# Fitting a nanobody to a bacterial UPF0033 domain

A leucine on a loop, close to an aspartate and a largely hydrophobic patch of beta sheet, marked the binding site on the target, a bacterial UPF0033 domain-containing protein. None of these binders was made or assayed; structures and binding effects alike were predicted.

Target sequence: MAECFIDVLGDICPIPNLKVQAALKQINPGDRIVLVTDHSCTVTTLKEDMSRKRMVMEVEELDHGIWKIIIHKPV

Starting nanobody sequence: QLQLVESGGGLVQAGGSMRLSCAASGFLDTDLVGWHRQAPGKQRELVAKIYDDDTYYDDSVKGRFTISRDNTKNTVYLQMNSLKVEDTAVYYCAAIRRREYDVNLYWGQGTQVTVSS

In silico complex, binder last:
């Protein structure tokens, strides 16, 4: 199991979503993507995208307006 | 525990320059370090960040601010040129450190920058 970190601080929608889509194509089943964002739209739109793909997504607010997101690629 | 201490803030006339320093107890090469600012009545916003050799700047500061890192001194700098009154804010150094599955966010105490006309 490997971890792919994506730095998207400062990126506005839909740039983080595009980076996640690209990473999902490159990582192996069972791997995870970790990203940090300062835009609430990224949290909302990624949650919608991952729900449609039936992907597991975890969200943690690290501080006011900064979120850590973990996306798990199914085995 | 990563400790961050900002310095270099103060009062400056519009058009002037100032350099902020963020001294750390110890940076790792993989730490993402940024400068954020909070003006009165506004939300804190990312101004600039550095990760490895890659840099990012908010559009409002591009061409005027430069972020740099000196690993021998465990210090990150923000060089601010052509300062404007709207740059007045408390400036915070922040670091994001990753260790395995943990992501930790560390803040400094902040340093006041006041730009007078």
């Amino acid at each position: 199991m490997a971890e792919c970190f994506i730095d998207v601080l400062g990126d506005i929608c839909p740039i983080p979503n595009l980076k996640v889509q690209a990473a999902l194509k490159q990582i192996n089943p069972g791997d995870r993507i970790v990203l940090v964002t300062d835009h609430s739209c990224t949290v909302t739109t990624l949650k919608e995208d991952m729900s449609r793909k039936r992907m597991v997504m975890e969200v943690e607010e690290l501080d006011h307006g900064i979120w850590k997101i973990i996306i798990h690629k199914p085995v | 525990q990563l400790q961050l201490v900002e310095s270099g803030g103060g009062l400056v006339q519009a058009g002037g320059s100032m350099r902020l320093s963020c001294a750390a107890s110890g940076f790792l090469d993989t730490d993402l370090v940024g400068w954020h600012r909070q003006a009165p009545g506004k939300q804190r916003e990312l101004v600039a960040k550095i990760y490895d050799d890659d840099t990012y700047y908010d559009d409002s500061v591009k061409g005027r601010f430069t972020i740099s890192r000196d690993n021998t001194k465990n210090t990150v700098y923000l060089q601010m040129n052509s300062l404007k009154v709207e740059d007045t804010a408390v400036y915070y150094c922040a670091a994001i450190r990753r260790r395995e599955y943990d992501v930790n966010l560390y803040w400094g105490q902040g340093t006041q920058v006041t730009v007078s006309s």

Numbering runs sequentially along each chain, without an antibody scheme, and every substitution was in the binder. Of its three binding loops, CDR1 set Leu32 against target Asp7, CDR2 met target Asp7, Leu9 and Gly10, and CDR3 lay across the sheet. From the framework, Leu46 touched target Leu9, while Arg44 and Trp107 engaged target Asp63.

## CDR2 and CDR3 across the loop and sheet

Trial 1 changed lysine 49 to valine, tyrosine 56 to leucine and arginine 98 to glycine, and modeling suggested a large loss of affinity. Lys49 had formed a salt bridge with target Asp7 and a hydrogen bond to the target's Leu9 backbone, neither possible for a valine side chain. Tyr56 and Arg98 had rested on target Gly10 and Phe5. No reliable complex emerged, and the three effects could not be separated.

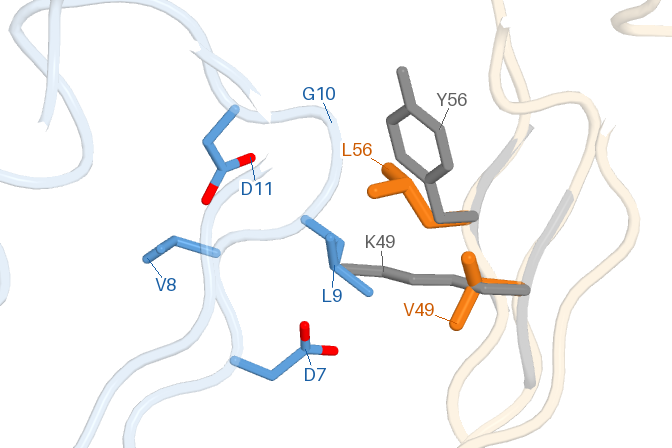
Lysine 49 to valine and tyrosine 56 to leucine, overlaid on the earlier pose (old side chains gray, new orange), near target Asp7, Leu9 and Gly10 (blue). Each close-up shows one of several predicted models, with close polar atoms joined by dashes; a bond that most other predictions lack is treated as absent in the text.

As I read the prediction for trial 2, isoleucine 96 to lysine, glutamate 100 to histidine and valine 103 to phenylalanine were a heavy loss for binding. Ile96 had lain against target Leu9 and Val36, a probably unwelcoming place for a charge. Glu100 had grazed target Glu3, and Val103 had met target Lys68. The variant's placement was uncertain.

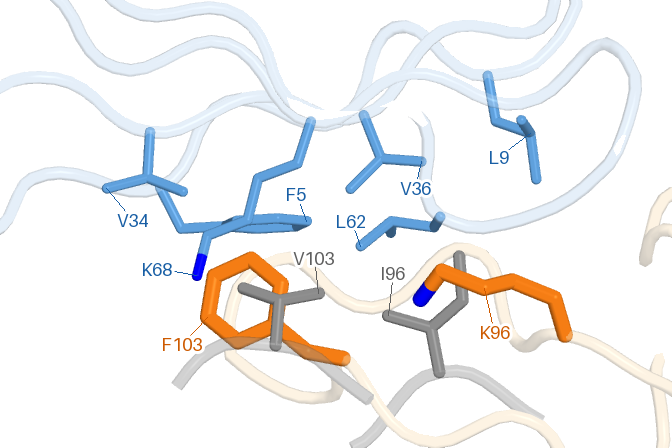
Valine 103 to phenylalanine and isoleucine 96 to lysine, with target Leu9, Val36 and Lys68.

Trial 3 modeled arginine 98 to tryptophan, tyrosine 101 to tryptophan and leucine 105 to histidine, which appeared to impair binding severely. The binder found no convincing position. Two bulky rings may have crowded CDR3, and polar histidine may have been a poor replacement for leucine against target Leu62 and Ile66.

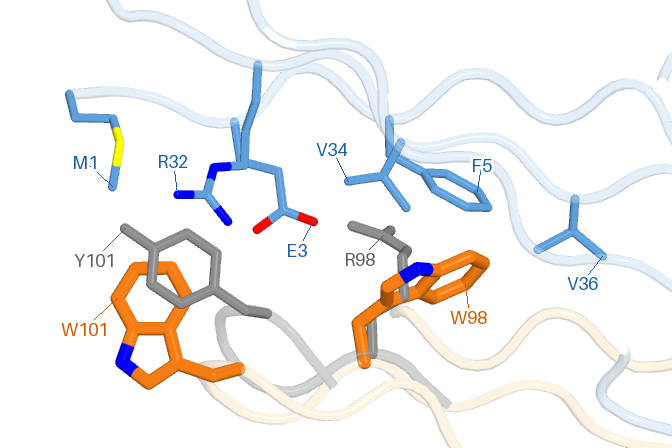
Tyrosine 101 and arginine 98, each to tryptophan, overlaid on the earlier pose near target Met1, Phe5 and Arg32.

## The tip of CDR3

With glutamate 100 to arginine, tyrosine 101 to glutamate and valine 103 to glutamine, the trial 4 variant fell far below the best design so far in predicted binding. Tyr101 had leaned on target Met1 and Arg32, and Val103 on target Lys68. More polar side chains plausibly weakened that packing, though no dependable structure showed how.

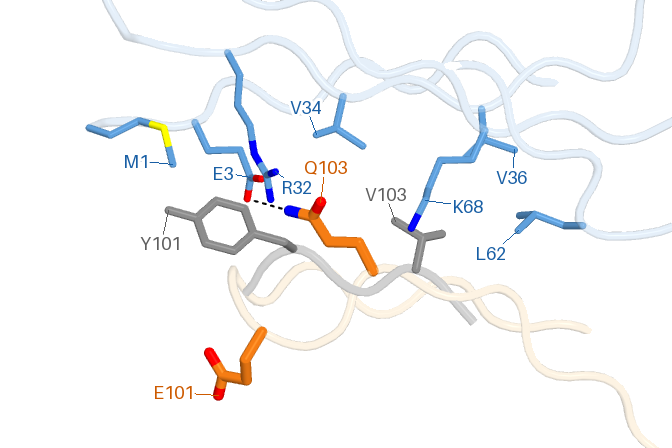
Valine 103 to glutamine and tyrosine 101 to glutamate, with target Met1, Arg32 and Lys68.

Modeling suggested that, upon changing tyrosine 101 to aspartate alone in trial 5, the binder lost affinity. Its new contacts were unresolved. Aspartate gave up the ring that had covered target Met1 and Arg32, and repulsion from target Glu3 may have offset any attraction to that arginine.

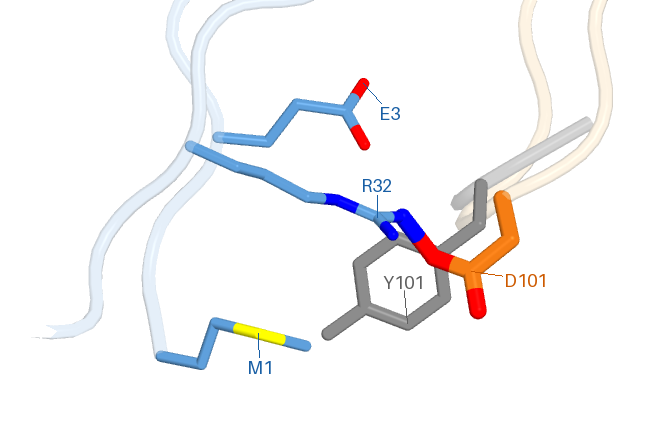
Tyrosine 101 to aspartate, with target Met1, Glu3 and Arg32.

To my eye, arginine 98 to lysine in trial 6 was a predicted loss for binding. The complex became uncertain even though the charge was preserved. Shape therefore seemed to matter: arginine's flat guanidinium group can lie against a ring such as target Phe5 in a way that lysine's amine cannot.

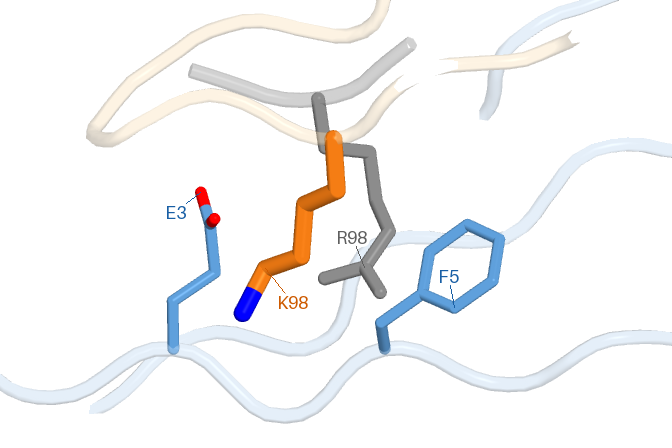
Arginine 98 to lysine, with target Glu3 and Phe5.

## Around the target's Phe5 and Glu3

Trial 7 modeled leucine 32 to valine, tyrosine 56 to leucine and tyrosine 101 to alanine, which appeared to enhance binding. Val32 kept the contact with target Asp7 and added target Phe5, while the binder's Tyr51 also settled against that aspartate. Leu56 only brushed the target loop around Gly10, and Ala101 scarcely reached target Arg32. Smaller side chains may have let the binder sit differently, though none could be credited alone. All three were carried forward.

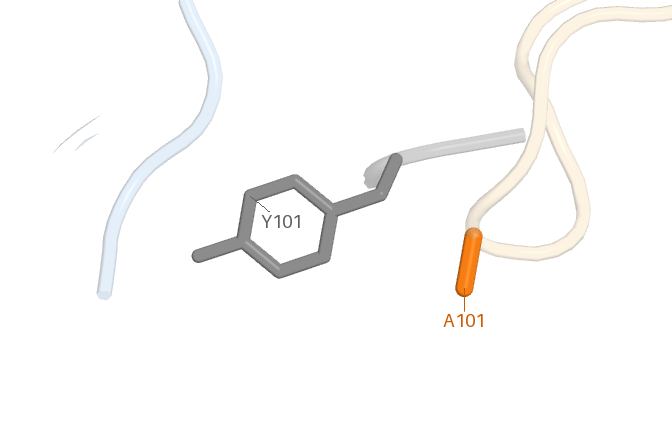
Tyrosine 101 to alanine, with the old binder overlaid on the new pose and no target residue close enough to draw.

The trial 8 variant, with valine 32 to phenylalanine, arginine 98 to aspartate, valine 103 to glutamine and leucine 105 to lysine, badly underperformed the best design so far in predicted binding. The first three positions had all touched target Phe5, and Leu105 had covered target Leu62 and Ile66. Adding polar groups over this greasy surface was probably costly, but the variant could not be placed reliably.

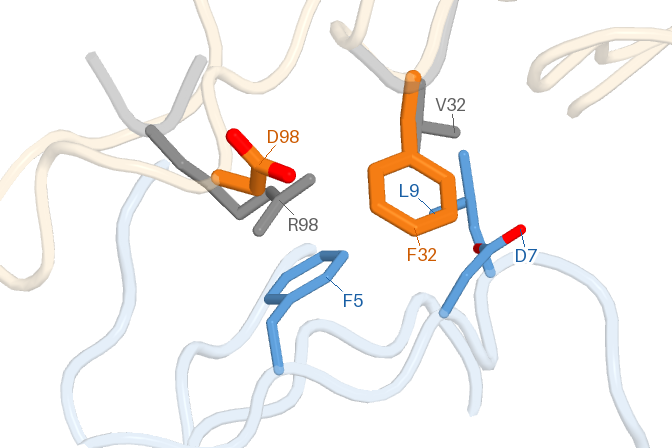
Valine 32 to phenylalanine and arginine 98 to aspartate, overlaid on the earlier pose near target Phe5, Asp7 and Leu9.

Upon changing glutamate 100 to glycine in trial 9, the binder gained modeled affinity. Glu100 had held no lasting contact, and Gly100 only skimmed target Glu3 and Val34. Nearby, however, Arg98 now reached target Val34 and Val103 reached target Leu62. Glycine's backbone freedom may have helped the loop settle, and removing an acid near target Glu3 may also have helped. Gly100 was kept.

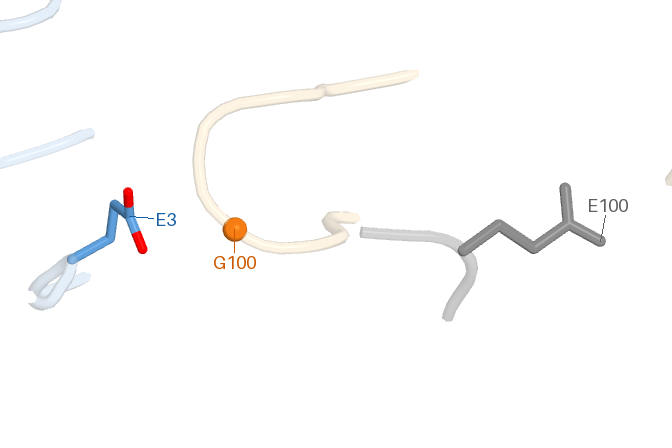
Glutamate 100 to glycine beside target Glu3, with the old binder overlaid on the new pose.

## The target's Asp7 and the patch around Arg32

I read trial 10, lysine 49 to glycine, glycine 100 to tryptophan and alanine 101 to lysine, as a large predicted loss. No trustworthy arrangement emerged. Glycine could not replace the salt bridge to target Asp7, tryptophan probably restricted the loop, and Lys101 risked repulsion from target Arg32.

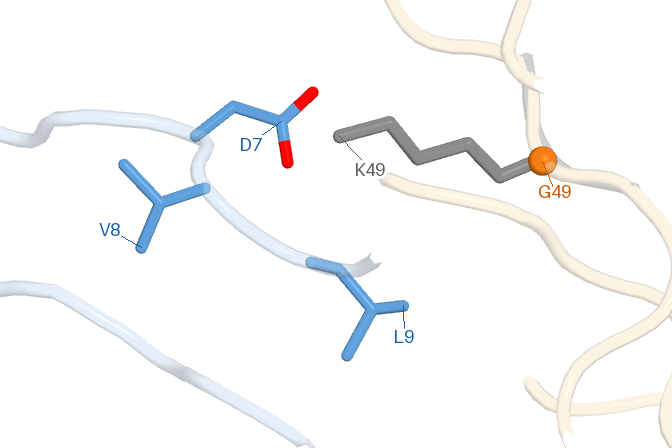
Lysine 49 to glycine, overlaid on the earlier pose near target Asp7, Val8 and Leu9.

Trial 11 modeled lysine 49 to histidine, tyrosine 51 to arginine and alanine 101 to histidine, which appeared to impair binding. His49 hydrogen-bonded to target Asp7 but lacked lysine's salt bridge and backbone bond. Arg51 paired with target Asp11, yet left target Phe5 and approached the like charge of target Lys19. The binder's Val32 also lost its packing. His101 added hydrogen bonds to target Glu3 and Arg32, evidently without offsetting the costs.

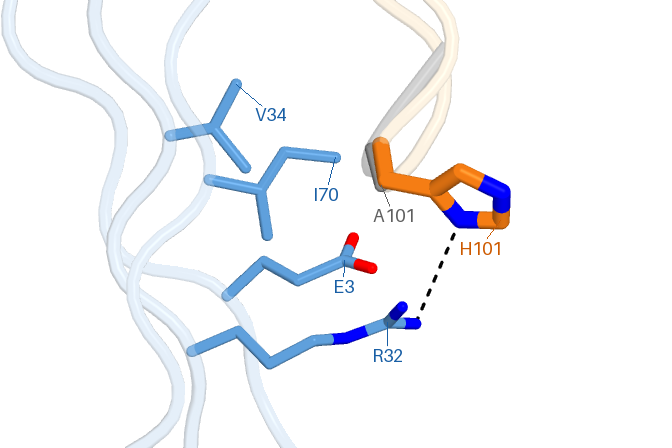
Alanine 101 to histidine, with target Glu3, Arg32, Val34 and Ile70.

The trial 12 variant, with valine 32 to isoleucine, tyrosine 51 to threonine, alanine 101 to isoleucine and leucine 105 to isoleucine, outperformed the best design so far in predicted binding. Ile101 retained alanine's backbone hydrogen bond to target Lys68 and added packing against target Glu3, Arg32, Val34 and Ile70. Even charged residues have hydrocarbon stems on which isoleucine can rest.

Ile32 still met target Phe5 and Asp7, Ile105 lay on target Leu62 and Ile66, and Thr51 gave up most of tyrosine's contact. Filling the space at position 101 was a plausible contributor, but was not isolated. All four substitutions were carried forward.

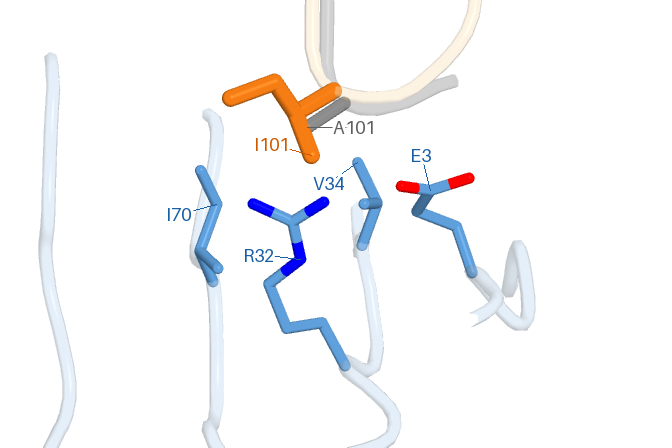
Alanine 101 to isoleucine, with target Glu3, Arg32, Val34 and Ile70.

Modeling suggested that, upon changing lysine 49 to leucine in trial 13, the binder lost much of its affinity. This substitution alone left it without a credible bound position. Leucine offered hydrocarbon but no amine to pair with target Asp7 or bond to the target's Leu9 backbone, implying that those polar links anchored CDR2.

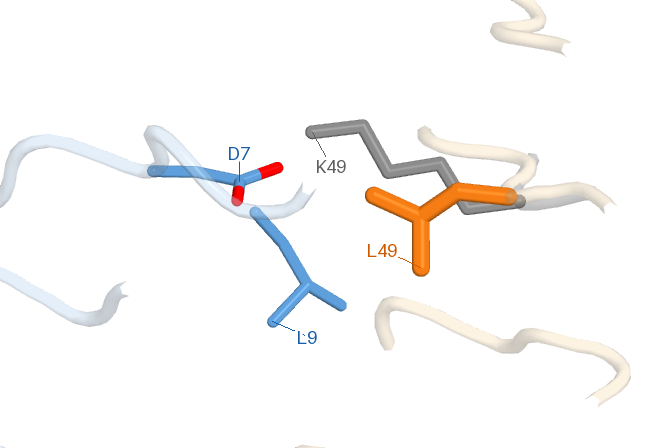
Lysine 49 to leucine, overlaid on the earlier pose near target Asp7 and Leu9.

## The target's Leu9 loop

As I saw it, trial 14, with leucine 56 to isoleucine, isoleucine 96 to valine, glycine 100 to alanine and aspartate 102 to asparagine, was a major loss for computed binding. Ile56 slipped off target Gly10, the shorter Val96 hardly reached target Leu9, and the binder's Lys49 stopped packing there too. Positions 100 and 102 kept their faint contacts, while the framework left target His64. Several conservative changes seemed to add up to a looser fit.

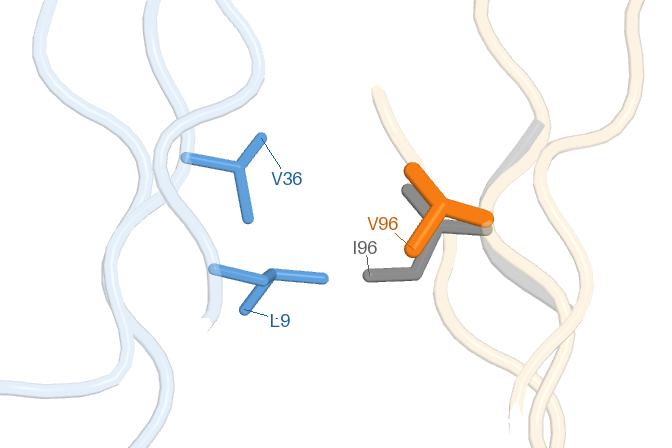
Isoleucine 96 to valine, with target Leu9 and Val36.

Trial 15 modeled isoleucine 32 to leucine, lysine 49 to asparagine and leucine 56 to aspartate, which appeared to weaken binding greatly. The resulting geometry was unreliable. Short, neutral asparagine could not supply the salt bridge to target Asp7, and the other changes may have disturbed packing on target Phe5 and Gly10.

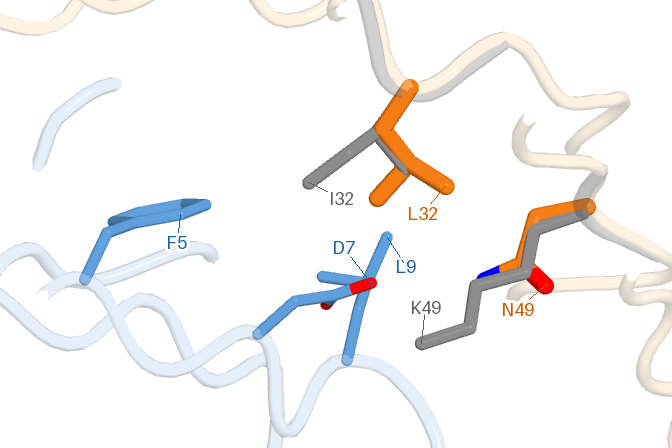
Isoleucine 32 to leucine and lysine 49 to asparagine, overlaid on the earlier pose near target Phe5, Asp7 and Leu9.

## The sheet beneath CDR3

With leucine 56 to tyrosine, isoleucine 101 to glutamate and valine 103 to tryptophan, the trial 16 variant trailed the best design so far by a wide predicted margin. Tyr56 bonded to the target's Gly10 backbone, and Trp103 spread across the sheet. Glu101 formed a salt bridge with target Arg32, but sat near the like-charged target Glu3 and lost isoleucine's packing. Contacts from Ile96 to target Leu9 and from the framework to target His64 vanished, perhaps because added bulk shifted the binder.

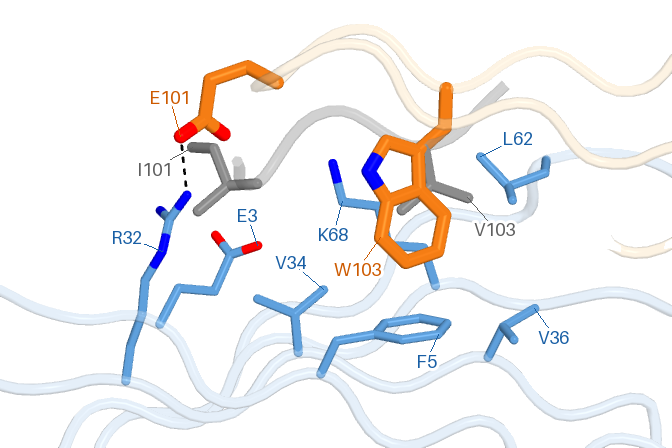
Valine 103 to tryptophan and isoleucine 101 to glutamate, with target Glu3, Phe5, Arg32 and Val36.

Trial 17 changed threonine 51 to histidine and both isoleucine 96 and isoleucine 101 to tryptophan, and modeling suggested a steep fall in affinity. His51 hydrogen-bonded to target Asp7, Trp96 reached target Leu9, Val36 and Ile66, and Trp101 kept isoleucine's partners. These contacts did not explain the result, although the framework again lost target His64.

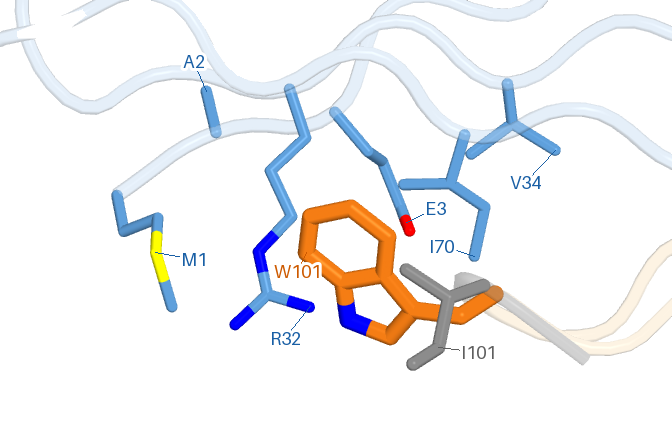
Isoleucine 101 to tryptophan, with target Glu3, Arg32, Val34 and Ile70.

In trial 18, I took lysine 49 to isoleucine, leucine 56 to glutamate, arginine 98 to methionine and valine 103 to phenylalanine to be a severe predicted loss. No clear binding mode remained. Losing the salt bridge to target Asp7 may have sufficed, but the guanidinium near target Phe5 also went, and a large ring replaced valine against target Val36, Leu62 and Lys68.

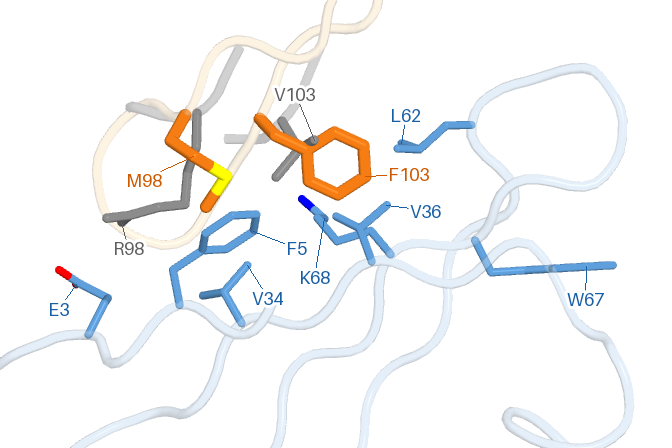
Valine 103 to phenylalanine and arginine 98 to methionine, overlaid on the earlier pose near target Phe5, Val36, Leu62 and Lys68.

Trial 19 modeled lysine 49 to leucine, isoleucine 96 to leucine and isoleucine 101 to methionine, which appeared to impair binding sharply. The complex was poorly defined, as it had been with Leu49 alone. The trial therefore said little about leucine against target Leu9 or methionine beside target Val34 and Ile70.

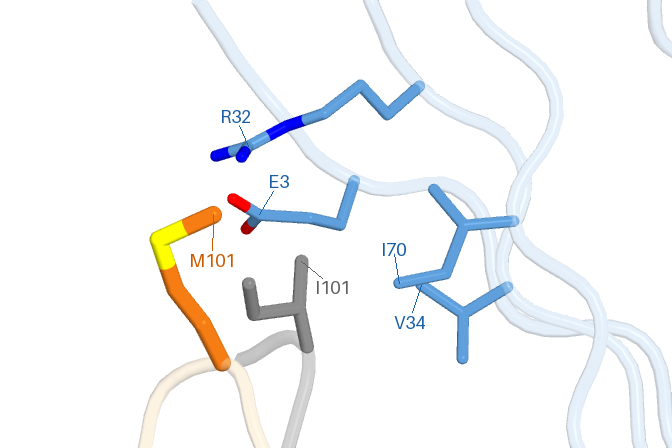
Isoleucine 101 to methionine, overlaid on the earlier pose near target Glu3, Arg32, Val34 and Ile70.

## The whole interface

The best design overall came from trial 12, with a confidently modeled interface and far better predicted binding than the start. It differed from the start by Ile32, Thr51, Leu56, Gly100, Ile101 and Ile105.

Final nanobody sequence: QLQLVESGGGLVQAGGSMRLSCAASGFLDTDIVGWHRQAPGKQRELVAKITDDDTLYDDSVKGRFTISRDNTKNTVYLQMNSLKVEDTAVYYCAAIRRRGIDVNIYWGQGTQVTVSS

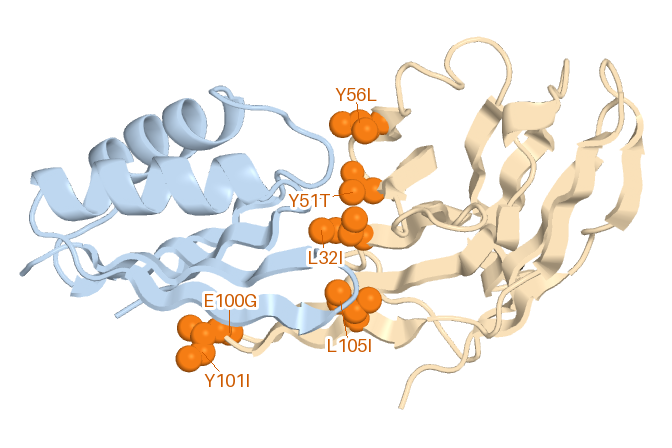
The final complex, with the target pale blue, the binder pale orange and side chains that differ from the start as orange spheres.

The predictions favored lysine at binder position 49, linking target Asp7 and the Leu9 backbone, arginine at 98 against target Phe5, and glycine at 100. Single substitutions supported each of these choices.

On evidence from combined substitutions, they also favored medium-sized aliphatic side chains: Ile32 on target Phe5 and Asp7, Leu56 on target Gly10, Ile96 on target Leu9, and Ile101, Val103 and Ile105 along the sheet. Framework Arg44, Leu46 and Trp107 completed the interface but were never varied.

The predictions argued against replacing Lys49 or Arg98 and against an acid at 101. Less directly, they disfavored polar groups at 96, 103 and 105 and large rings in CDR3. Extra local contacts were no guarantee of better modeled binding when packing elsewhere came loose.